Substitutions in a minibinder against a thioredoxin-like fold protein

The target is a thioredoxin-like fold domain-containing protein from Actinomycetota.

Target sequence: MSSYLLDKESEELLIAVIKNDCPTCQLLIPTLDNLGKAGKVTVVLQDEIDFPSEADWVIDDKELEVSWNLNLDSVPTLLHFKNGREIERTVGWSREEWRKITGDSTLGDDLPEFKPG

Starting binder sequence: SSPFVRGTLERARRVIEEFRAQKERLFARDLSDLEERLEDMYERGPAGFPSEEEYREALRKTLKDVRRYARQLARRGSPNAAEALYYIDQVLAQ

Folding the sequences together gives this model.
């Protein structure tokens, strides 16, 4: 059974929310761009932050509708949804937490172990 | 500041207060920053800035930042936020 078929048996969604005046968000832009291009994350932009990709997985949230519904306190925040329900989130950058949530054990090798949001 | 601008700043402050009351923790730091910026411009006017252009740019940026919160409240039925949007948009159109 291919991993693609197993993935279609459960609907999972990773959402990362970032903004411009956020040093940790700026640090994560290349990492998020790579994750998004790999089909692993949807990136939500809260303002005029300069993100390198324009794609359907890059969401303009300048009006804060998505952010309101996600009940965010700060950014960056990475959220994990399964079958439409949030099952976990992490605020800031933590290499171990992001690896756990994304399932990518090599994620952030070139980043610090931790940077708060 | 002109009376229209001062009235707009007062309405913008009320938007921030109303948003915080409904979503107490959402963007709490950003909302506090906006309140300080609004109060500073209200109390000092253009004289509190290095130039009229810098005052107008700060005013425009601050009102744009408030506008997105006002739009969320207005979408959810706030008549005060809808009124504030009218005045904010008039100032931003200048």
């Amino acid at each position: 059974m291919s991993s693609y078929l197993l993935d279609k048996e459960s609907e999972e969604l990773l959402i990362a929310v970032i903004k411009n005046d956020c040093p940790t968000c700026q640090l994560l832009i290349p990492t998020l761009d790579n994750l998004g291009k790999a089909g692993k994350v949807t990136v939500v932009l809260q303002d005029e932050i300069d993100f390198p990709s324009e794609a359907d997985w890059v969401i303009d949230d300048k009006e804060l509708e998505v952010s309101w519904n996600l009940n965010l306190d700060s950014v960056p925040t990475l959220l994990h949804f399964k079958n439409g329900r949030e099952i976990e989130r992490t605020v800031g950058w933590s290499r171990e937490e992001w690896r756990k949530i994304t399932g990518d054990s090599t994620l952030g090798d070139d980043l610090p172990e931790f940077k708060p949001g | 500041s002109s009376p229209f601008v001062r009235g707009t700043l007062e309405r913008a402050r009320r938007v921030i207060e109303e948003f915080r009351a409904q979503k107490e923790r959402l963007f709490a730091r950003d909302l506090s920053d906006l309140e300080e910026r609004l109060e500073d411009m209200y109390e000092r006017g253009p004289a509190g800035f290095p130039s009229e252009e810098e005052y107008r740019e700060a005013l425009r940026k601050t009102l744009k930042d408030v506008r997105r919160y006002a739009r969320q409240l207005a979408r959810r039925g706030s008549p005060n936020a809808a009124e504030a949007l009218y005045y904010i948009d008039q100032v931003l159109a200048q």

All structures and outcomes here come from computational prediction, and none from experiment.

(1) The starting design, which is the initial working design, receives p.Arg25Ala and p.Gln72His. Loop residue Arg25 forms a salt bridge with target Asp73, while Gln72 in helix 3 hydrogen-bonds to target Glu65 and the Glu63 backbone and touches Trp68. The variant is predicted to bind worse and is dropped. It cannot be placed reliably on the target, so the cause is unresolved.

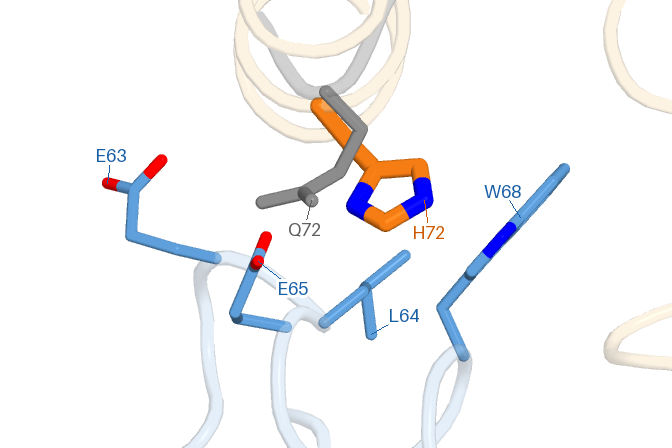
The p.Gln72His site, with the old side chain in gray, the new in orange, and target Glu63, Leu64, Glu65 and Trp68 in blue. Each close-up shows one of several predicted models, with close polar atoms joined by dashes; a bond that most other predictions lack is treated as absent in the text.

(2) Substitutions p.Phe19Gln and p.Phe27Tyr alter two aromatic residues. Phe19 in helix 1 rests against target Trp68, and loop residue Phe27 against target Gln46, Leu64 and Ser67. Predicted affinity falls, and neither is kept. The new contacts are uncertain, but added polarity may suit these largely nonpolar contacts poorly.

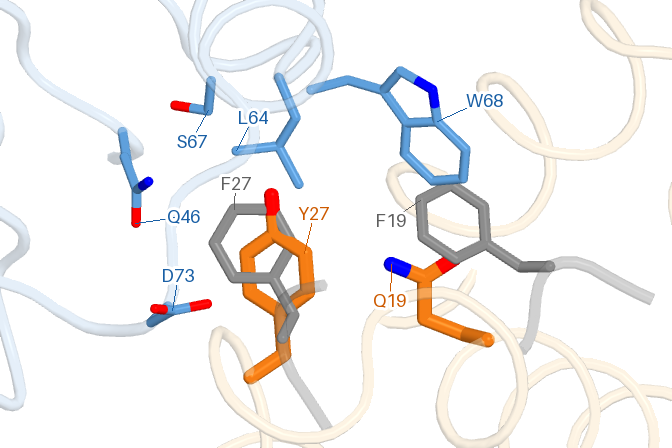
Substitutions p.Phe27Tyr and p.Phe19Gln with target Gln46, Leu64, Ser67, Trp68 and Asp73.

(3) In the loop, p.Arg25Met removes the charge paired with target Asp73, and p.Phe27Trp enlarges the ring beside target Gln46, Leu64 and Ser67. This is a poorer predicted binder and is set aside. Without a dependable model of the complex, the missing charge and crowding by tryptophan remain only possible explanations.

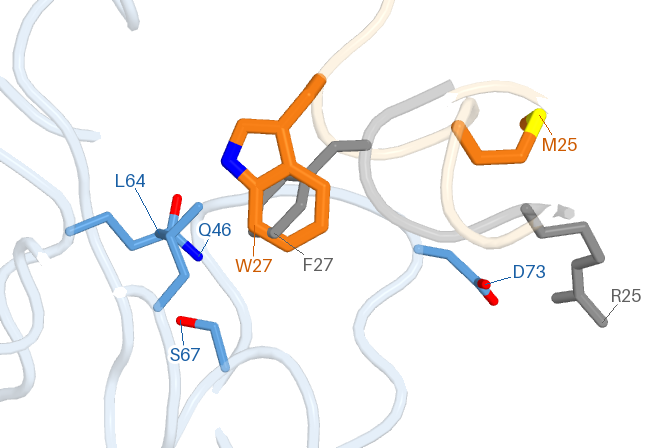
Substitutions p.Phe27Trp and p.Arg25Met with target Gln46, Leu64, Ser67 and Asp73.

(4) This variant combines p.Gln22Leu and p.Gln72Ser. Gln22 in helix 1 grazes target Trp68, whereas Gln72 reaches target Glu63, Glu65 and Trp68. It is predicted to bind worse, leaving the working design unchanged. Its placement is uncertain, though serine may be too short to span the surface that glutamine covers.

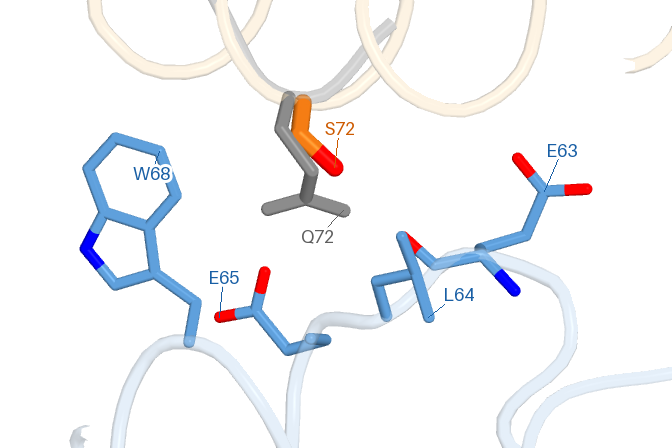
Substitution p.Gln72Ser, overlaid on the earlier design's pose, with target Glu63, Leu64, Glu65 and Trp68.

(5) Substitution p.Lys23Leu changes a loop residue lying against target Trp68. Alongside it, p.Arg68Trp replaces a helix 3 residue that hydrogen-bonds to the target Gln46 backbone and touches target Leu64. Predicted affinity falls, and both are discarded. No reliable arrangement emerges; a rigid indole may be unable to reproduce arginine's reach to the backbone.

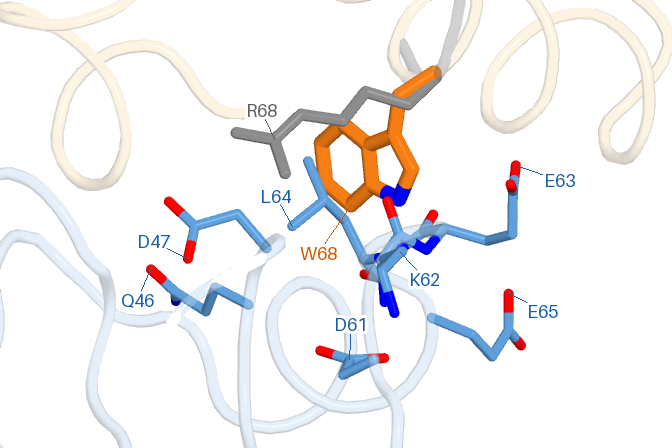
Substitution p.Arg68Trp, overlaid on the earlier design's pose, with target Gln46, Asp47 and Asp61 through Glu65.

(6) Here p.Arg37Lys accompanies p.Gln72Leu. Arg37 in helix 2 has no persistent target contact, and Gln72 hydrogen-bonds to target Glu63 and Glu65 beside Trp68. The variant is a better predicted binder and becomes the working design. Binder Leu72 lies against target Leu64 and Trp68, and binder Arg75 gains a hydrogen bond to the target Glu63 backbone. Binder Phe27 loses contact with target Gln46, and binder Arg71 loses its salt bridge to target Glu63. Since Lys37 also makes no lasting contact, burial of nonpolar surface by leucine is the likelier cause, although it is not tested alone.

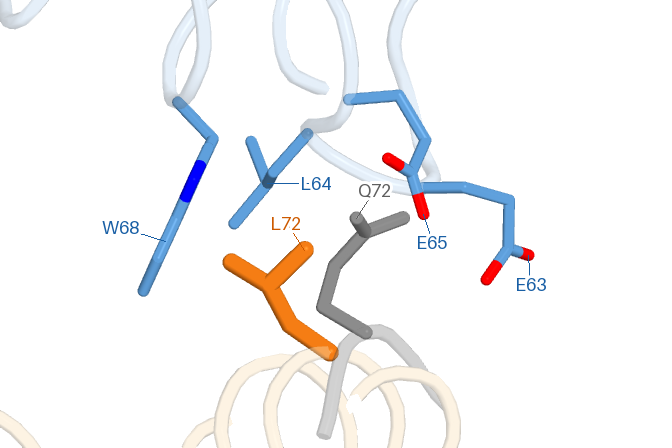
Substitution p.Gln72Leu with target Glu63, Leu64, Glu65 and Trp68.

(7) Helix 1 receives p.Val5Ile and p.Phe19Arg. Val5 has no consistent target partner, while Phe19 leans on target Trp68. Predicted affinity falls sharply, and the pair is rejected. The complex is not modelled with confidence, but the result, like that of variant 2, is compatible with a preference for a nonpolar ring at position 19.

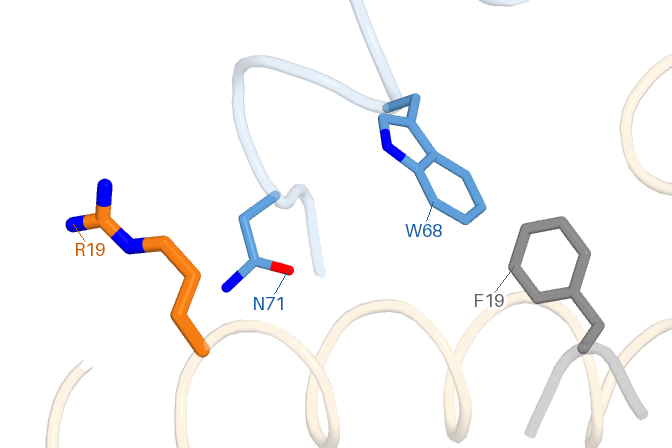
Substitution p.Phe19Arg, overlaid on the earlier design's pose, with target Trp68 and Asn71.

(8) Substitution p.Leu72Val shortens the side chain touching target Leu64 and Trp68, and p.Ala81Gly changes a helix 4 residue with no stable target contact. The variant is predicted to bind worse and is not retained. Its contacts cannot be assigned. Valine's shorter reach may matter, and both new residues generally favor helices less than those they replace.

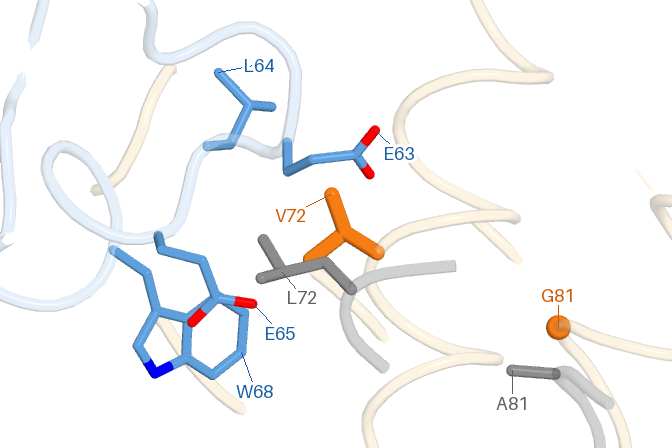
Substitutions p.Leu72Val and p.Ala81Gly with target Glu63, Leu64, Glu65 and Trp68.

(9) This variant carries p.Leu26Ala and p.Ala28Arg. In the working design, loop residue Leu26 touches target Trp68, Asn71 and Leu72, while Ala28 in helix 2 only brushes target Asp73. Predicted affinity rises greatly, and both substitutions are carried forward. Ala26 touches only target Asn71. Arg28 lies along target Asp73, forming a salt bridge and a hydrogen bond from its own backbone, and the binder Phe27 backbone bonds to the same aspartate. Binder Leu72 and Arg75 gain packing against target Glu65, whereas binder Arg25 loses its salt bridge and binder Tyr69 its packing against target Leu64. Fuller engagement of target Asp73 plausibly explains the gain, perhaps helped by a smaller residue 26, but the two effects cannot be separated.

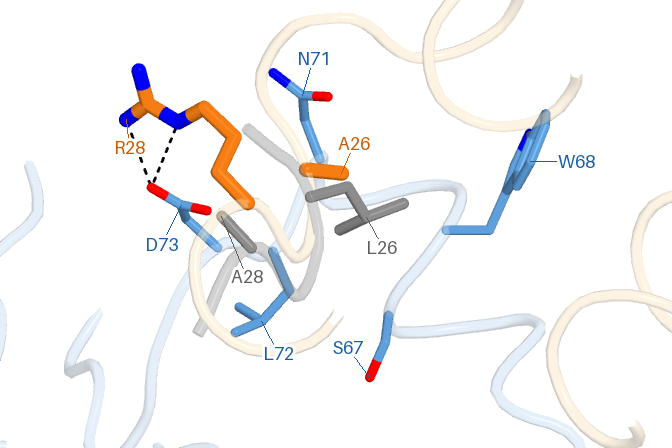
Substitutions p.Leu26Ala and p.Ala28Arg with target Ser67, Trp68, Asn71, Leu72 and Asp73.

(10) Substitution p.Arg28Lys changes the residue holding target Asp73, and p.Leu72Asn the one covering target Leu64, Glu65 and Trp68. The result is a much poorer predicted binder, which is dropped. Lys28 keeps the backbone hydrogen bond but not the salt bridge or packing. Asn72 bonds to the target Glu63 backbone and still touches target Leu64 and Trp68, while binder Arg68 loses its hydrogen bonds to target Gln46 and Lys62. A looser grip on the aspartate and an amide against nonpolar surface could both contribute.

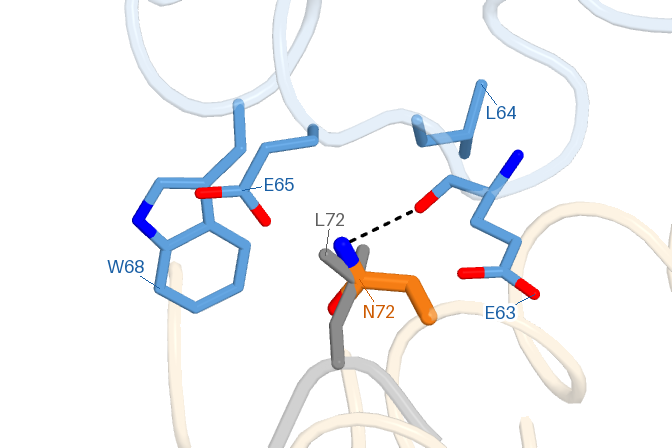
Substitution p.Leu72Asn with target Glu63, Leu64, Glu65 and Trp68.

(11) Helix 3 receives p.Leu72Gln and p.Arg75Gln. Binder Leu72 covers target Leu64, Glu65 and Trp68, and Arg75 forms salt bridges with target Glu63 and Glu65. Predicted affinity falls steeply, so the working design stands. Gln72 recovers its original hydrogen bonds, but Gln75 scarcely reaches target Glu65, and the binder's backbone bonds to target Asp73 disappear. A restored salt bridge from binder Arg71 to target Glu63 apparently cannot offset the lost packing and charge pairing.

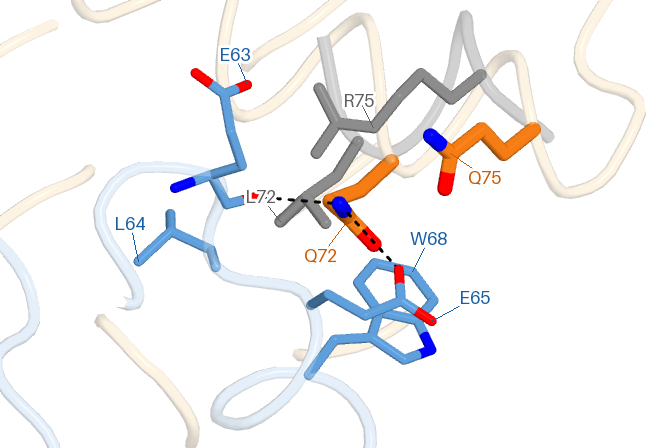
Substitutions p.Leu72Gln and p.Arg75Gln with target Glu63, Leu64, Glu65 and Trp68.

(12) Also in helix 3, p.Tyr69Val is paired with p.Arg76Phe. Tyr69 only skims target Leu64, while Arg76 forms a salt bridge with target Glu65 and rests on target Trp68. The variant is predicted to bind far worse and is discarded. Its geometry is uncertain, but phenylalanine cannot pair with a carboxylate, which may account for part of the loss.

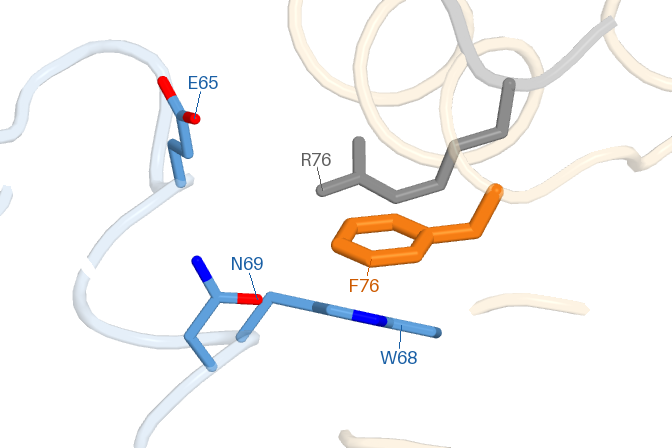
Substitution p.Arg76Phe with target Glu65, Trp68 and Asn69.

(13) Substitution p.Arg29Tyr alters a helix 2 residue in marginal contact with target Asp73 and Gly117, and p.Leu72Val shortens the residue against target Leu64, Glu65 and Trp68. This much poorer predicted binder is not adopted. Tyr29 stays marginal, and Val72 reaches only target Trp68. Reduced coverage by valine is a reasonable inference that also fits variant 8, although neither variant isolates it.

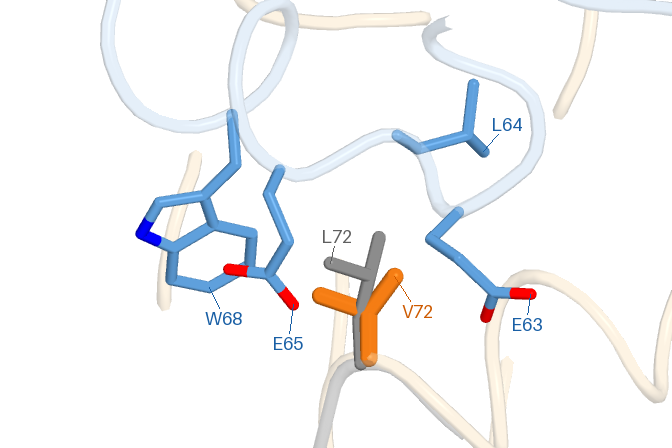
Substitution p.Leu72Val with target Glu63, Leu64, Glu65 and Trp68.

(14) Here p.Arg25Pro accompanies p.Leu73Val. Loop residue Arg25 now only grazes target Asn71 and Asp73, and binder Leu73 in helix 3 sits against target Trp68. Predicted affinity falls markedly, and neither is kept. Pro25 hardly meets target Asp73, and Val73 has no lasting contact. At target Asp73, binder Phe27 loses its backbone hydrogen bond and binder Arg28 its packing. Proline may distort the loop while valine leaves the tryptophan less covered.

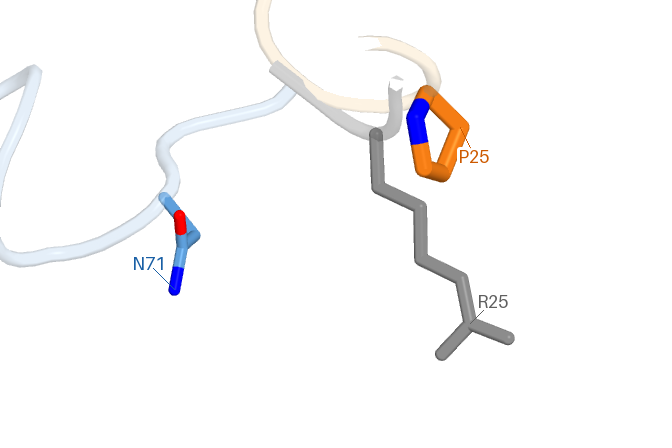
Substitution p.Arg25Pro with target Asn71.

(15) This variant combines p.Gln22Ile and p.Ala26Glu. Gln22 lightly touches target Trp68, and Ala26 rests on target Asn71. It is predicted to bind much worse and is set aside. Ile22 now packs against target Trp68, and Glu26 against target Asn71 and Leu72. However, binder Phe27 leaves target Leu64 and bonds differently to target Asp73, against which binder Arg28 no longer packs. A larger, acidic residue near that aspartate may displace the loop.

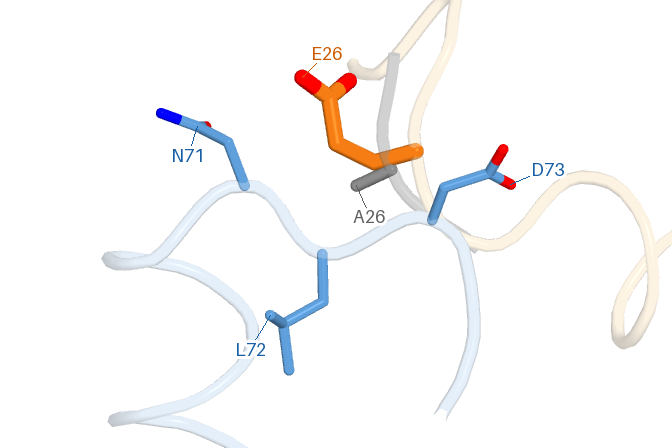
Substitution p.Ala26Glu with target Asn71, Leu72 and Asp73.

(16) Substitutions p.Asp30Tyr and p.Arg76Phe exchange charged residues for aromatic ones. Asp30 in helix 2 pairs with target Lys19, and Arg76 pairs with target Glu65 while touching target Trp68. Predicted affinity falls sharply, and both are rejected. No trustworthy complex is obtained, but removing both salt bridges is a plausible cause.

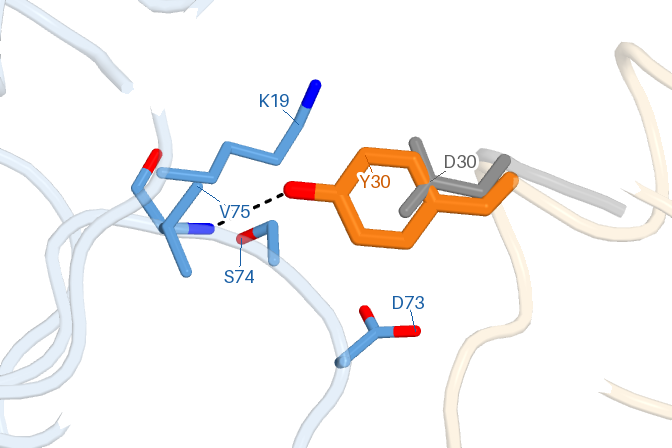
Substitution p.Asp30Tyr with target Lys19, Asp73, Ser74 and Val75.

The best design overall is variant 9, which carries p.Leu26Ala, p.Ala28Arg, p.Arg37Lys and p.Gln72Leu. It is predicted to bind far better than the starting design, and its interface is modelled with confidence.

Final binder sequence: SSPFVRGTLERARRVIEEFRAQKERAFRRDLSDLEEKLEDMYERGPAGFPSEEEYREALRKTLKDVRRYARLLARRGSPNAAEALYYIDQVLAQ

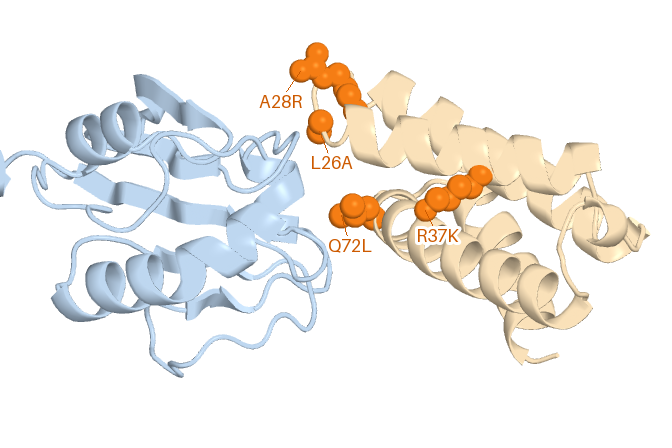
The final complex, with the target in pale blue, the binder in pale orange and side chains that differ from the start as orange spheres.

The predictions favor nonpolar cover over target Leu64 and Trp68, supplied by phenylalanine at binder positions 19 and 27 and leucine at 72 and 73, with binder Lys23 also lying against the tryptophan. Around this patch they favor complementary charges: binder Arg28 for target Asp73, binder Arg75 for target Glu63 and Glu65, binder Arg76 for target Glu65, and binder Asp30 for target Lys19. Binder Arg68 adds hydrogen bonds to the target backbone, and a small residue at binder position 26 accompanies backbone bonding to target Asp73.

Because substitutions come in pairs, individual preferences are inferred. The predictions disfavor polar or shorter residues at binder position 72, polar residues at 19, larger rings at 27, lysine at 28, valine at 73, proline at 25, glutamate at 26, and loss of charge at 30, 68, 75 or 76.